# Substitutions in a nanobody directed at stonustoxin subunit beta

The nanobody covers a patch of β-strands and adjoining loops on stonustoxin subunit beta. This surface mixes aromatic and aliphatic side chains with an arginine and several acidic residues.

Target sequence: MLVKEDQSRPDHPERFDHQDQVLCREGLTGRCYWEVERSGGVEIGVTYRGITRRGWGDDSRLGGNNKSWRLHCNDKGYTAWYNSSYTSIRLPPPVSTRVGVYVDRPAGSLSFYRVSPGVGGSSDTLTHIHTFWTTFTQEDLLPGFGFYGSGSSASLCGL

Starting nanobody (VHH): EVKLVESGGGLVQPGGSLRLSCAASGFTKPAIFRGWYRQTPGKQRDLVADILAGGIIKYGDSVKGRFTISRDNTKNTVYLQMNSLKPEDTAVYYCARATGRGMGLDTYWGQGTQVTVSS

Co-folded model of the target and the binder:
């Protein structure tokens, strides 16, 4: 499912008014896993529903505040962001455009993986990128996406 | 057909050791986590040990320092080394493996292996 499309811009309470970001509507419960296929530079995130939707500031940017987390992804590597702090992660080849995301709400973890496709009937390989540890509150927790650079796109795989 | 087969359970005296094995076959998707859970009659399954993709390990509080989870990916097998066993470790031990499905997980369980710690 493509998550970046040609946008009409009606006023919508779930849309960000300045940030080029979208959130999925379905809340995450228990243990969840999904994969994102990207083209170009994207930001893959998870946020509480209550994130600010207005303005250019960090309080509305995925990973710019204490309500959200993001992985900034491109062909050169990954940068993990929380509360405007970051860690850069470089993995050895091969490069992949697919990222796996695992949320374990009871354990308080959010993990990101590079997903490399299997060949000849082999299963895909998951290479760990980064794990955030936190005590998740009871607030709804949503997948989110940010886009930077022209022509970037993201698709949810396995839906 | 996917399968998880536990082995290594049995009767052991307090203070003894056992090593459980869980061999997996038929899986075409990568494991998100693999681990061991245990259950006594009338209770829910409790976490004993999990190993996530990428190697992050979590233990249940009552087994920390006594049990060690490990894996051999060439044999598609997960192990639980149980040392310093106590009567309260008596349970059916299940291996578990989860793979992605949509936004969730399919969790697969073995049939279980009985561990009994008794004099």
């Amino acid at each position: 499912m493509l998550v970046k499309e040609d946008q009409s811009r009606p006023d919508h309470p779930e849309r960000f008014d300045h940030q080029d970001q979208v959130l999925c509507r379905e809340g995450l419960t228990g243990r969840c896993y999904w994969e994102v296929e990207r083209s170009g530079g994207v930001e893959i995130g998870v946020t509480y529903r209550g994130i600010t939707r207005r303005g250019w500031g960090d309080d509305s940017r995925l990973g710019g505040n204490n309500k959200s987390w993001r992985l900034h992804c491109n062909d050169k590597g990954y940068t993990a962001w929380y509360n405007s702090s970051y860690t850069s992660i470089r993995l050895p080849p091969p490069v992949s455009t697919r990222v796996g995301v695992y949320v374990d709400r009871p354990a308080g973890s959010l993990s990101f993986y590079r997903v490399s496709p299997g060949v000849g009937g082999s299963s895909d390989t998951l290479t760990h990128i980064h794990t955030f540890w936190t005590t998740f509150t009871q607030e709804d927790l949503l997948p989110g996406f940010g886009f930077y650079g022209s022509g970037s796109s993201a698709s949810l795989c396995g839906l | 057909e996917v399968k998880l087969v536990e082995s290594g359970g049995g009767l052991v005296q307090p203070g003894g050791s056992l090593r459980l094995s869980c061999a997996a076959s038929g899986f075409t998707k990568p494991a998100i986590f693999r681990g061991w859970y245990r259950q006594t009659p009338g209770k829910q399954r409790d976490l004993v040990a999990d190993i996530l993709a990428g190697g992050i390990i979590k233990y249940g509080d009552s087994v920390k320092g006594r049990f060690t989870i490990s894996r051999d990916n060439t044999k598609n097998t997960v192990y639980l080394q149980m040392n310093s066993l106590k009567p309260e470790d008596t349970a059916v031990y299940y291996c578990a493996r989860a793979t992605g499905r949509g936004m969730g997980l399919d969790t697969y369980w073995g049939q279980g292996t009985q561990v009994t710690v008794s004099s």

All structures are computed rather than measured, so every effect on binding is a prediction. Numbering runs sequentially along each chain, not by an antibody scheme, and residues belong to the binder unless assigned to the target.

At the start, F33, Y37, D50 and L105 surround target R31, with D50 forming a salt bridge. I32 and L52 lie against target Y102, P30 against target D124 and L126, and M103 against target W34 and L159. Each round modifies the best design so far, called the reference.

## 1. I32V and L52N

In the starting design, I32 in CDR1 contacts target Y33 and Y102, and L52 in CDR2 also meets target Y102. Introducing I32V and L52N into the binder raises its predicted affinity, and the variant becomes the reference.

Both new side chains keep those partners. T28 gains a main-chain hydrogen bond with target D124, the bond to target Y113 passes from the backbone of A53 to that of G54, and M103 loses its backbone bond to target Y33. Less hydrophobic bulk may let the loops settle differently, though neither substitution can be credited alone.

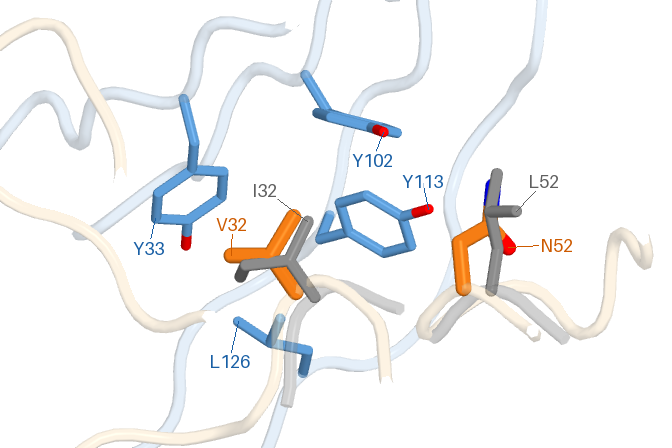
I32V and L52N beside target Y33, Y102, Y113 and L126, with old side chains in gray, new ones in orange and target residues in blue. These views use one predicted model apiece and draw its polar contacts as dashes; the description keeps to bonds found in a majority of the models.

## 2. N52G, G54N and G102N

N52 rests on target Y102, the G54 backbone bonds to target Y113, and G102 in CDR3 grazes target Y33, W34 and residues 157–159. With N52G, G54N and G102N, the binder is predicted to bind far more loosely, and the reference stands.

The variant has no reliable placement on the target. Replacing two glycines may crowd the interface or restrict backbone shapes that the loops need.

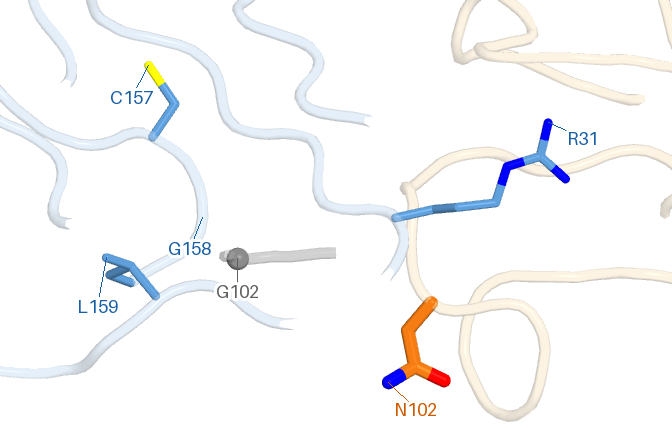
G102N near target R31, C157, G158 and L159, with the variant laid onto the reference pose.

## 3. K58R and M103F

K58 lies at the edge of contact with target D104, while M103 sits among target W34, P143 and L156. The K58R/M103F variant gains predicted affinity, and both substitutions are carried forward.

F103 keeps the methionine's partners, adds target L28 and L159, and restores the backbone hydrogen bond with target Y33. R58 approaches the like charge of target R31. Fuller occupation of a hydrophobic pocket by the ring is the more plausible source of the gain, but the round does not separate the two changes.

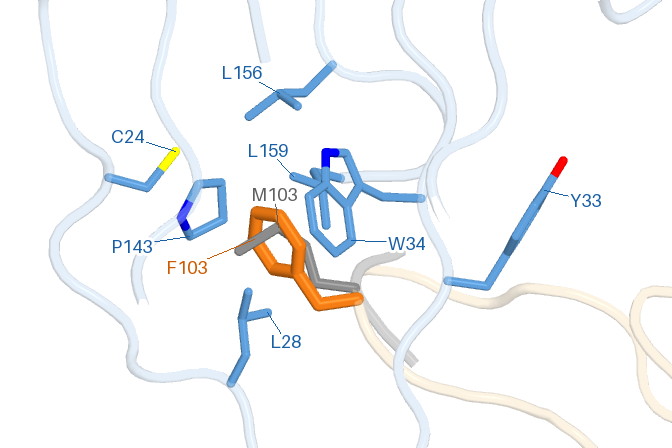
M103F among target L28, Y33, W34, P143, L156 and L159.

## 4. F33E and D50Q

F33 lies against target R31, and D50 forms a salt bridge with the same arginine. F33E and D50Q, when placed in the reference, shift modelled binding very unfavorably and are dropped.

E33 takes over the salt bridge, Q50 hydrogen-bonds to target D104, and the binder moves, losing the bond from G54 to target Y113. A relocated charge appears to be a poor replacement for a ring and a carboxylate acting together.

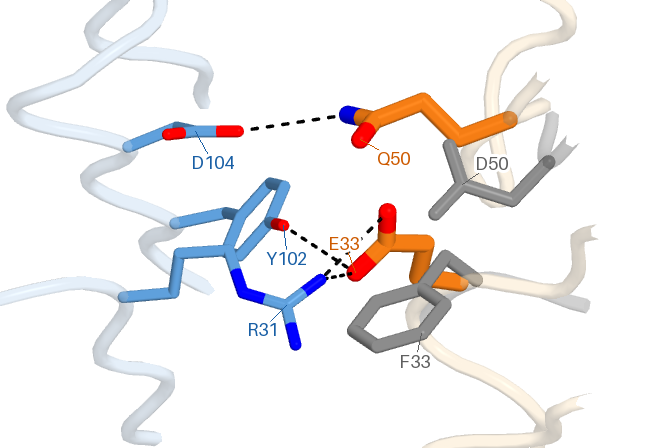
F33E and D50Q with target R31, Y102 and D104.

## 5. P30Y and L105K

P30 contacts target D124 and L126, and L105 flanks target R31. Once P30Y and L105K are introduced, the binder is predicted to become much weaker, so the reference is unchanged.

No dependable pose emerges. Lysine would put a positive charge where a nonpolar side chain met the arginine, and tyrosine may fit poorly in place of the compact proline.

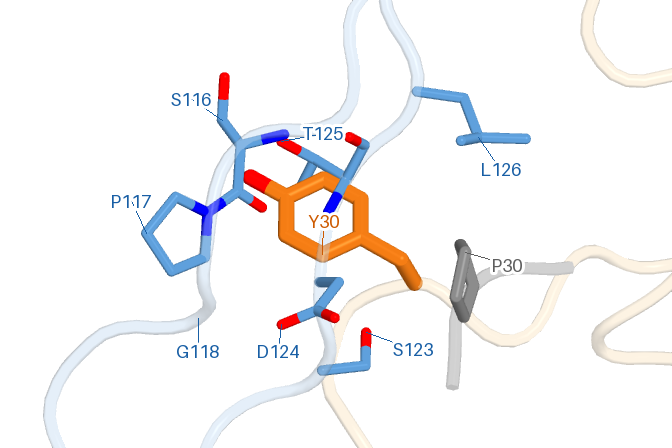
P30Y near target S123, D124, T125 and L126, with the variant superposed on the reference pose.

## 6. T28I and F33N

T28 pairs through its backbone with target D124, and F33 leans on target R31. T28I and F33N are evaluated together, and the result is a far looser predicted binder than the reference. Neither is kept.

The binder shifts, and neither new residue holds a steady contact. D50 loses its salt bridge to target R31, and F103 leaves target L159. As in round 4, removal of the F33 ring accompanies a changed pose, suggesting that it helps position the binder.

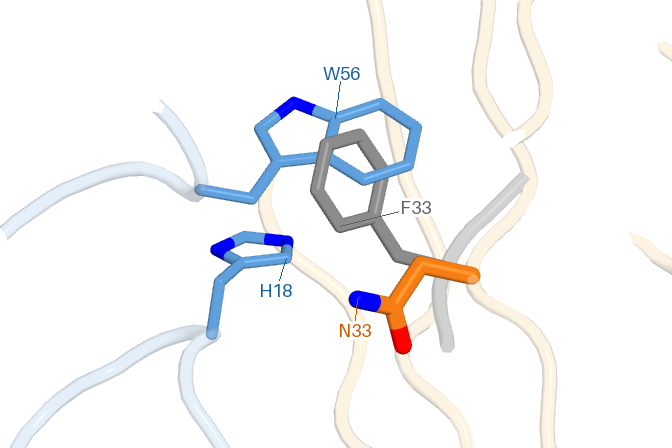
F33N with target H18 and W56, with the reference binder laid onto the new pose.

## 7. P30R and A53I

P30 touches target D124 and L126, while A53 touches target Y113 and L126. Introducing P30R and A53I keeps predicted affinity about the same, and the reference is retained.

R30 forms salt bridges with target E35 and D124 and contacts target Y33 and L126, but it also nears the positive target R98. I53 meets target Y33, Y102 and L126, and N52 gains contact with target Y102. The hydrogen bonds from T28 and G54 disappear, as does the contact of I56 with target W133. These gains and losses plausibly cancel.

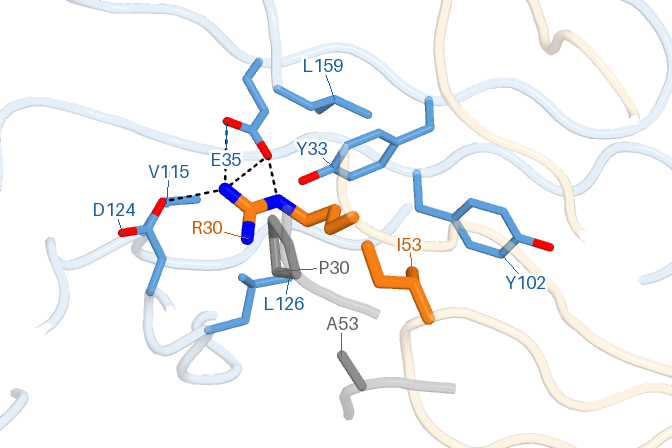
P30R and A53I with target Y33, E35, Y102, D124 and L126.

## 8. T28N and L105Y

T28 makes its main-chain bond to target D124, and L105 borders target R31. With T28N and L105Y, the binder is expected to hold the target far more loosely, and the pair is discarded.

Its position on the target is uncertain. Tyrosine might be too large for the leucine's place, or asparagine might alter the CDR1 backbone.

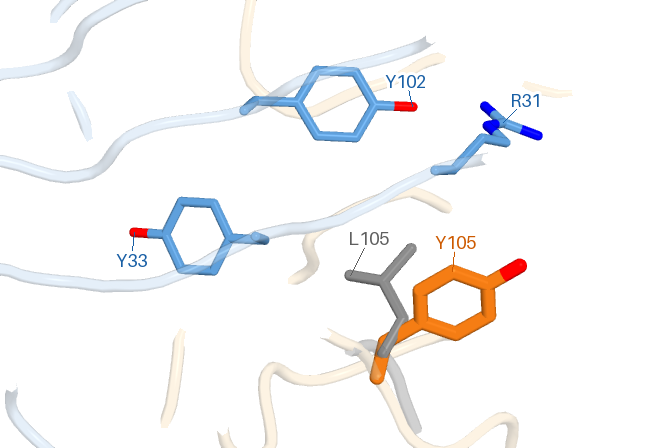
L105Y with target R31, Y33 and Y102.

## 9. V32I and A53R

V32 sits against target Y33 and Y102, and A53 against target Y113 and L126. The V32I/A53R variant suffers a large loss of predicted affinity and is not retained.

No trustworthy contacts can be assigned. Because the starting design accommodates I32, arginine is the likelier cause. Position 53 accepts isoleucine in round 7, so length or charge may matter more than added bulk alone.

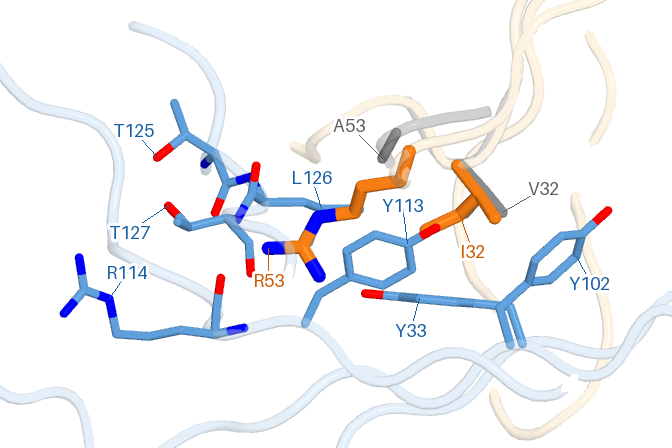
A53R and V32I near target Y33, Y102, Y113 and L126, with the variant laid onto the reference pose.

## 10. P30F and F103Y

P30 adjoins target D124 and L126, and F103 fills the pocket lined by target L28, W34, P143, L156 and L159. Placed in the reference, P30F and F103Y shift computed binding sharply for the worse and are set aside.

The complex has no well-defined arrangement. A hydroxyl may be costly to bury in this largely nonpolar pocket, and an aromatic ring at position 30 again accompanies a large loss.

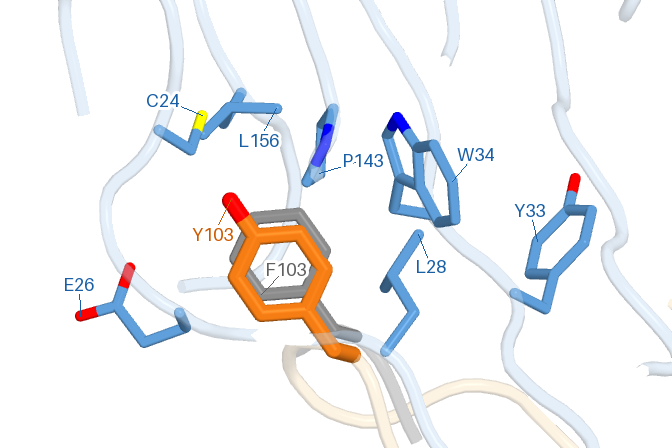
F103Y among target E26, L28, Y33, W34, P143 and L156.

## 11. F33N, N52D and R58N

F33 contacts target R31, R58 lies near that arginine, and N52 now only brushes target Y102 and Y113. Once F33N, N52D and R58N are introduced, predicted binding becomes much weaker, and the reference stays.

The variant cannot be placed with confidence. Loss of the F33 ring would fit rounds 4 and 6, although the three effects are not separable here.

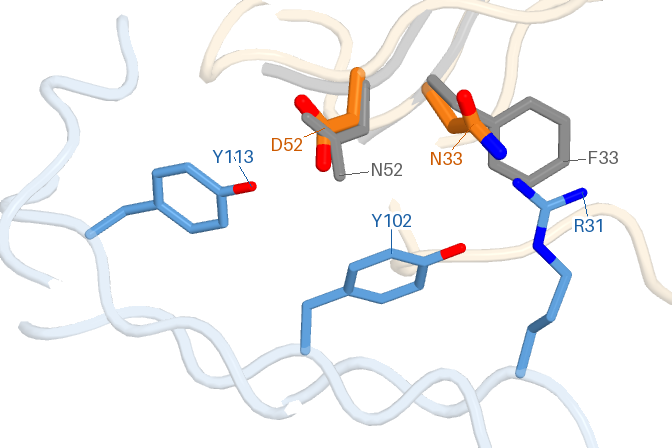
N52D and F33N near target R31, Y102 and Y113, with the variant superposed on the reference pose.

## 12. R34M, N52D and G100P

R34 has no stable contact with the target, N52 skims target Y102 and Y113, and G100 lightly touches target Y33. R34M, N52D and G100P are evaluated together, and the result is a tighter predicted binder, which becomes the reference.

P100 now rests on target Y33, D52 on target Y102, and R58 on target R31. Proline offers a nonpolar face to the tyrosine and may also stiffen CDR3. M34 has no steady partner, so contacts do not explain any part it plays, and no single substitution can claim the gain.

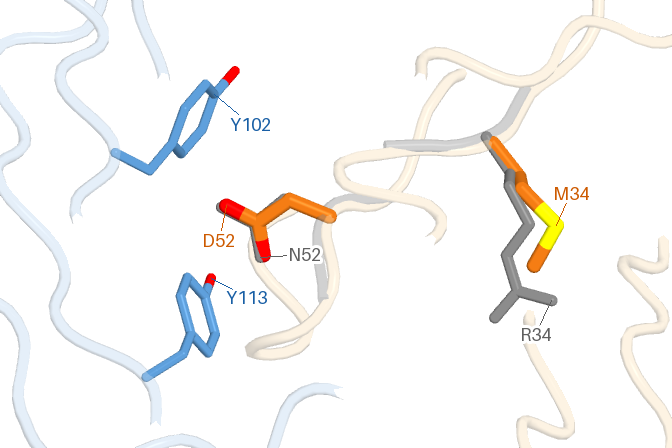
N52D and R34M with target Y102 and Y113.

## 13. F33M and L105R

F33 and L105 both lie against target R31. Introducing F33M and L105R greatly lowers predicted affinity, and neither is carried forward.

No reliable binding mode is found. Methionine lacks the flat face that a ring offers to a guanidinium group, and the added arginine could repel target R31.

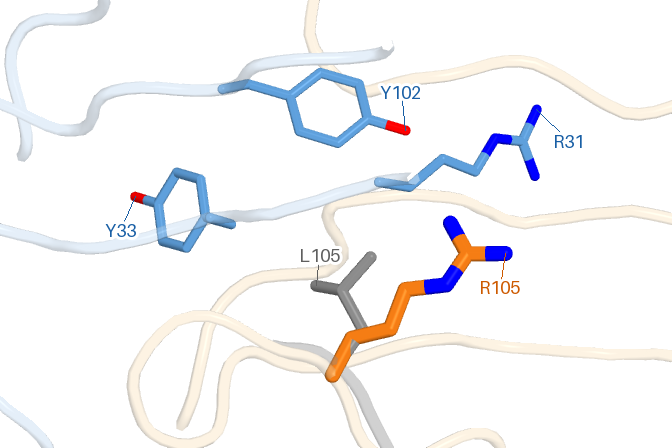
L105R with target R31, Y33 and Y102.

## 14. P30A, A31D and P100I

P30 contacts target D124 and L126, A31 just reaches target L126, and P100 lies on target Y33. With P30A, A31D and P100I, modelled binding is far looser, and the reference holds.

The pose is unresolved. Removing both prolines may loosen CDR1 and CDR3, while D31 could bring negative charge close to target D124.

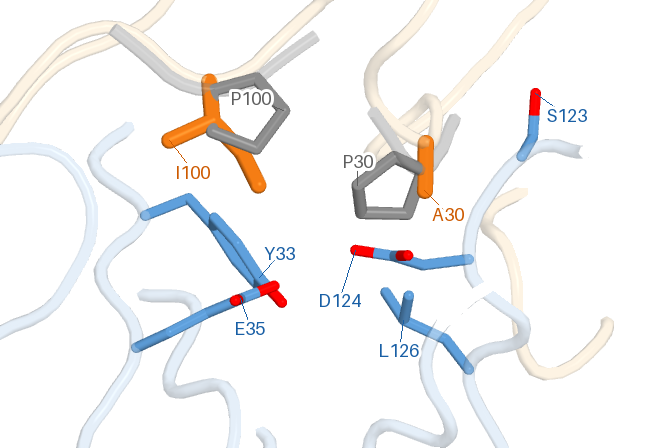
P30A and P100I with target Y33, E35, S123, D124 and L126.

## 15. V32M, G54L and F103Y

V32 meets target Y33 and Y102, G54 bonds to target Y113, and F103 occupies the pocket at target W34. The V32M/G54L/F103Y variant loses a great deal of predicted affinity and is dropped.

M32 adds target L126, L54 contacts target Y113 and H128, and the F27 backbone bonds to target S123. However, Y103 lacks the backbone bond to target Y33 and the contacts with target E26 and P143. A53 loses its packing, and D52 leaves target Y102 and nears the like charge of target D104. Larger side chains seem to displace their neighbors, and the hydroxyl at position 103 is again suspect.

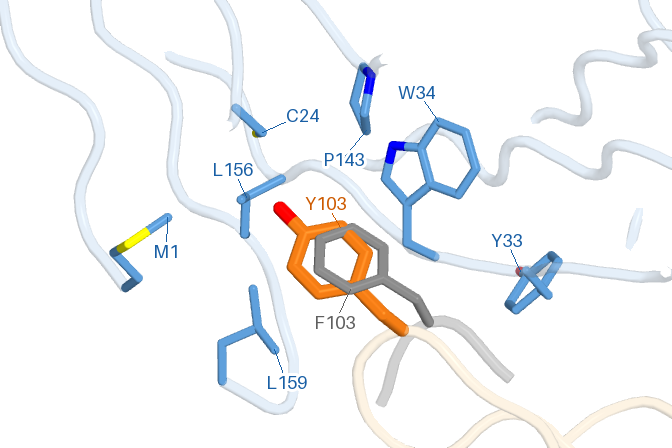
F103Y among target Y33, W34, P143, L156 and L159.

## 16. G102A and L105Q

G102 lightly touches target Y33, W34, G158 and L159, and L105 flanks target R31. G102A and L105Q, when placed in the reference, shift predicted binding very unfavorably and are not kept.

There is no dependable pose to inspect. Position 102 may need glycine's small size or flexibility, consistent with round 2, and glutamine may be too polar to replace the leucine.

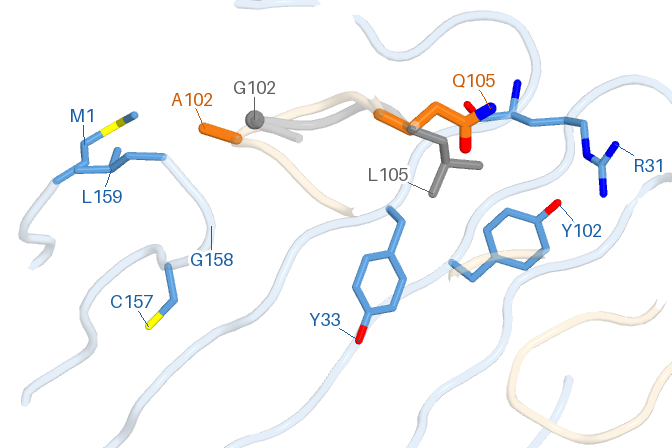
G102A and L105Q with target R31, Y33, Y102, G158 and L159.

## The resulting design

The best design is that of round 12, with predicted binding far better than at the start. It carries I32V, R34M, L52D (by way of asparagine), K58R, G100P and M103F.

Final sequence: EVKLVESGGGLVQPGGSLRLSCAASGFTKPAVFMGWYRQTPGKQRDLVADIDAGGIIRYGDSVKGRFTISRDNTKNTVYLQMNSLKPEDTAVYYCARATPRGFGLDTYWGQGTQVTVSS

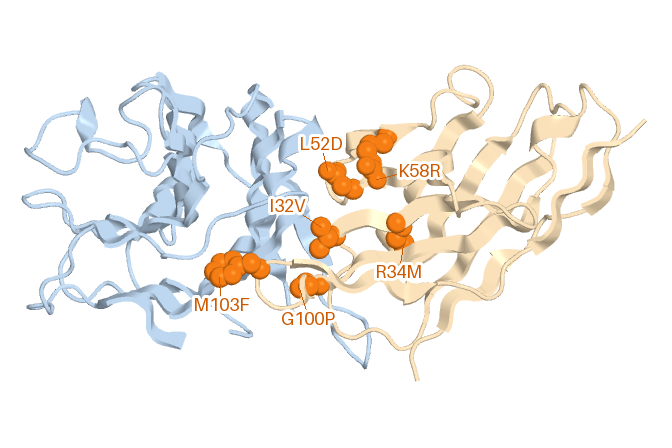
The whole final complex, with the target in pale blue, the binder in pale orange and side chains that differ from the start as orange spheres.

## What the target wants from a binder

Every round combines substitutions, so preferences at single positions are inferences. The predictions favor enclosing target R31 with an aromatic F33, an acidic D50 and an aliphatic L105. They also favor phenylalanine at 103 in the pocket formed by target W34, P143, L156 and L159.

Compact side chains appear to suit the rest of the surface: V32, D52 and P100 at target Y33 and Y102, and P30 and A53 at target L126. I56 adds nonpolar contact with target W133. Backbone hydrogen bonds from F27, T28, G54 and F103 reach target S123, D124, Y113 and Y33, respectively.

The predictions disfavor replacing F33 or L105, enlarging G54 or G102, and placing tyrosine at 103, an aromatic ring at 30 or arginine at 53. New salt bridges bring no predicted gain here when existing packing and backbone bonds are lost along the way.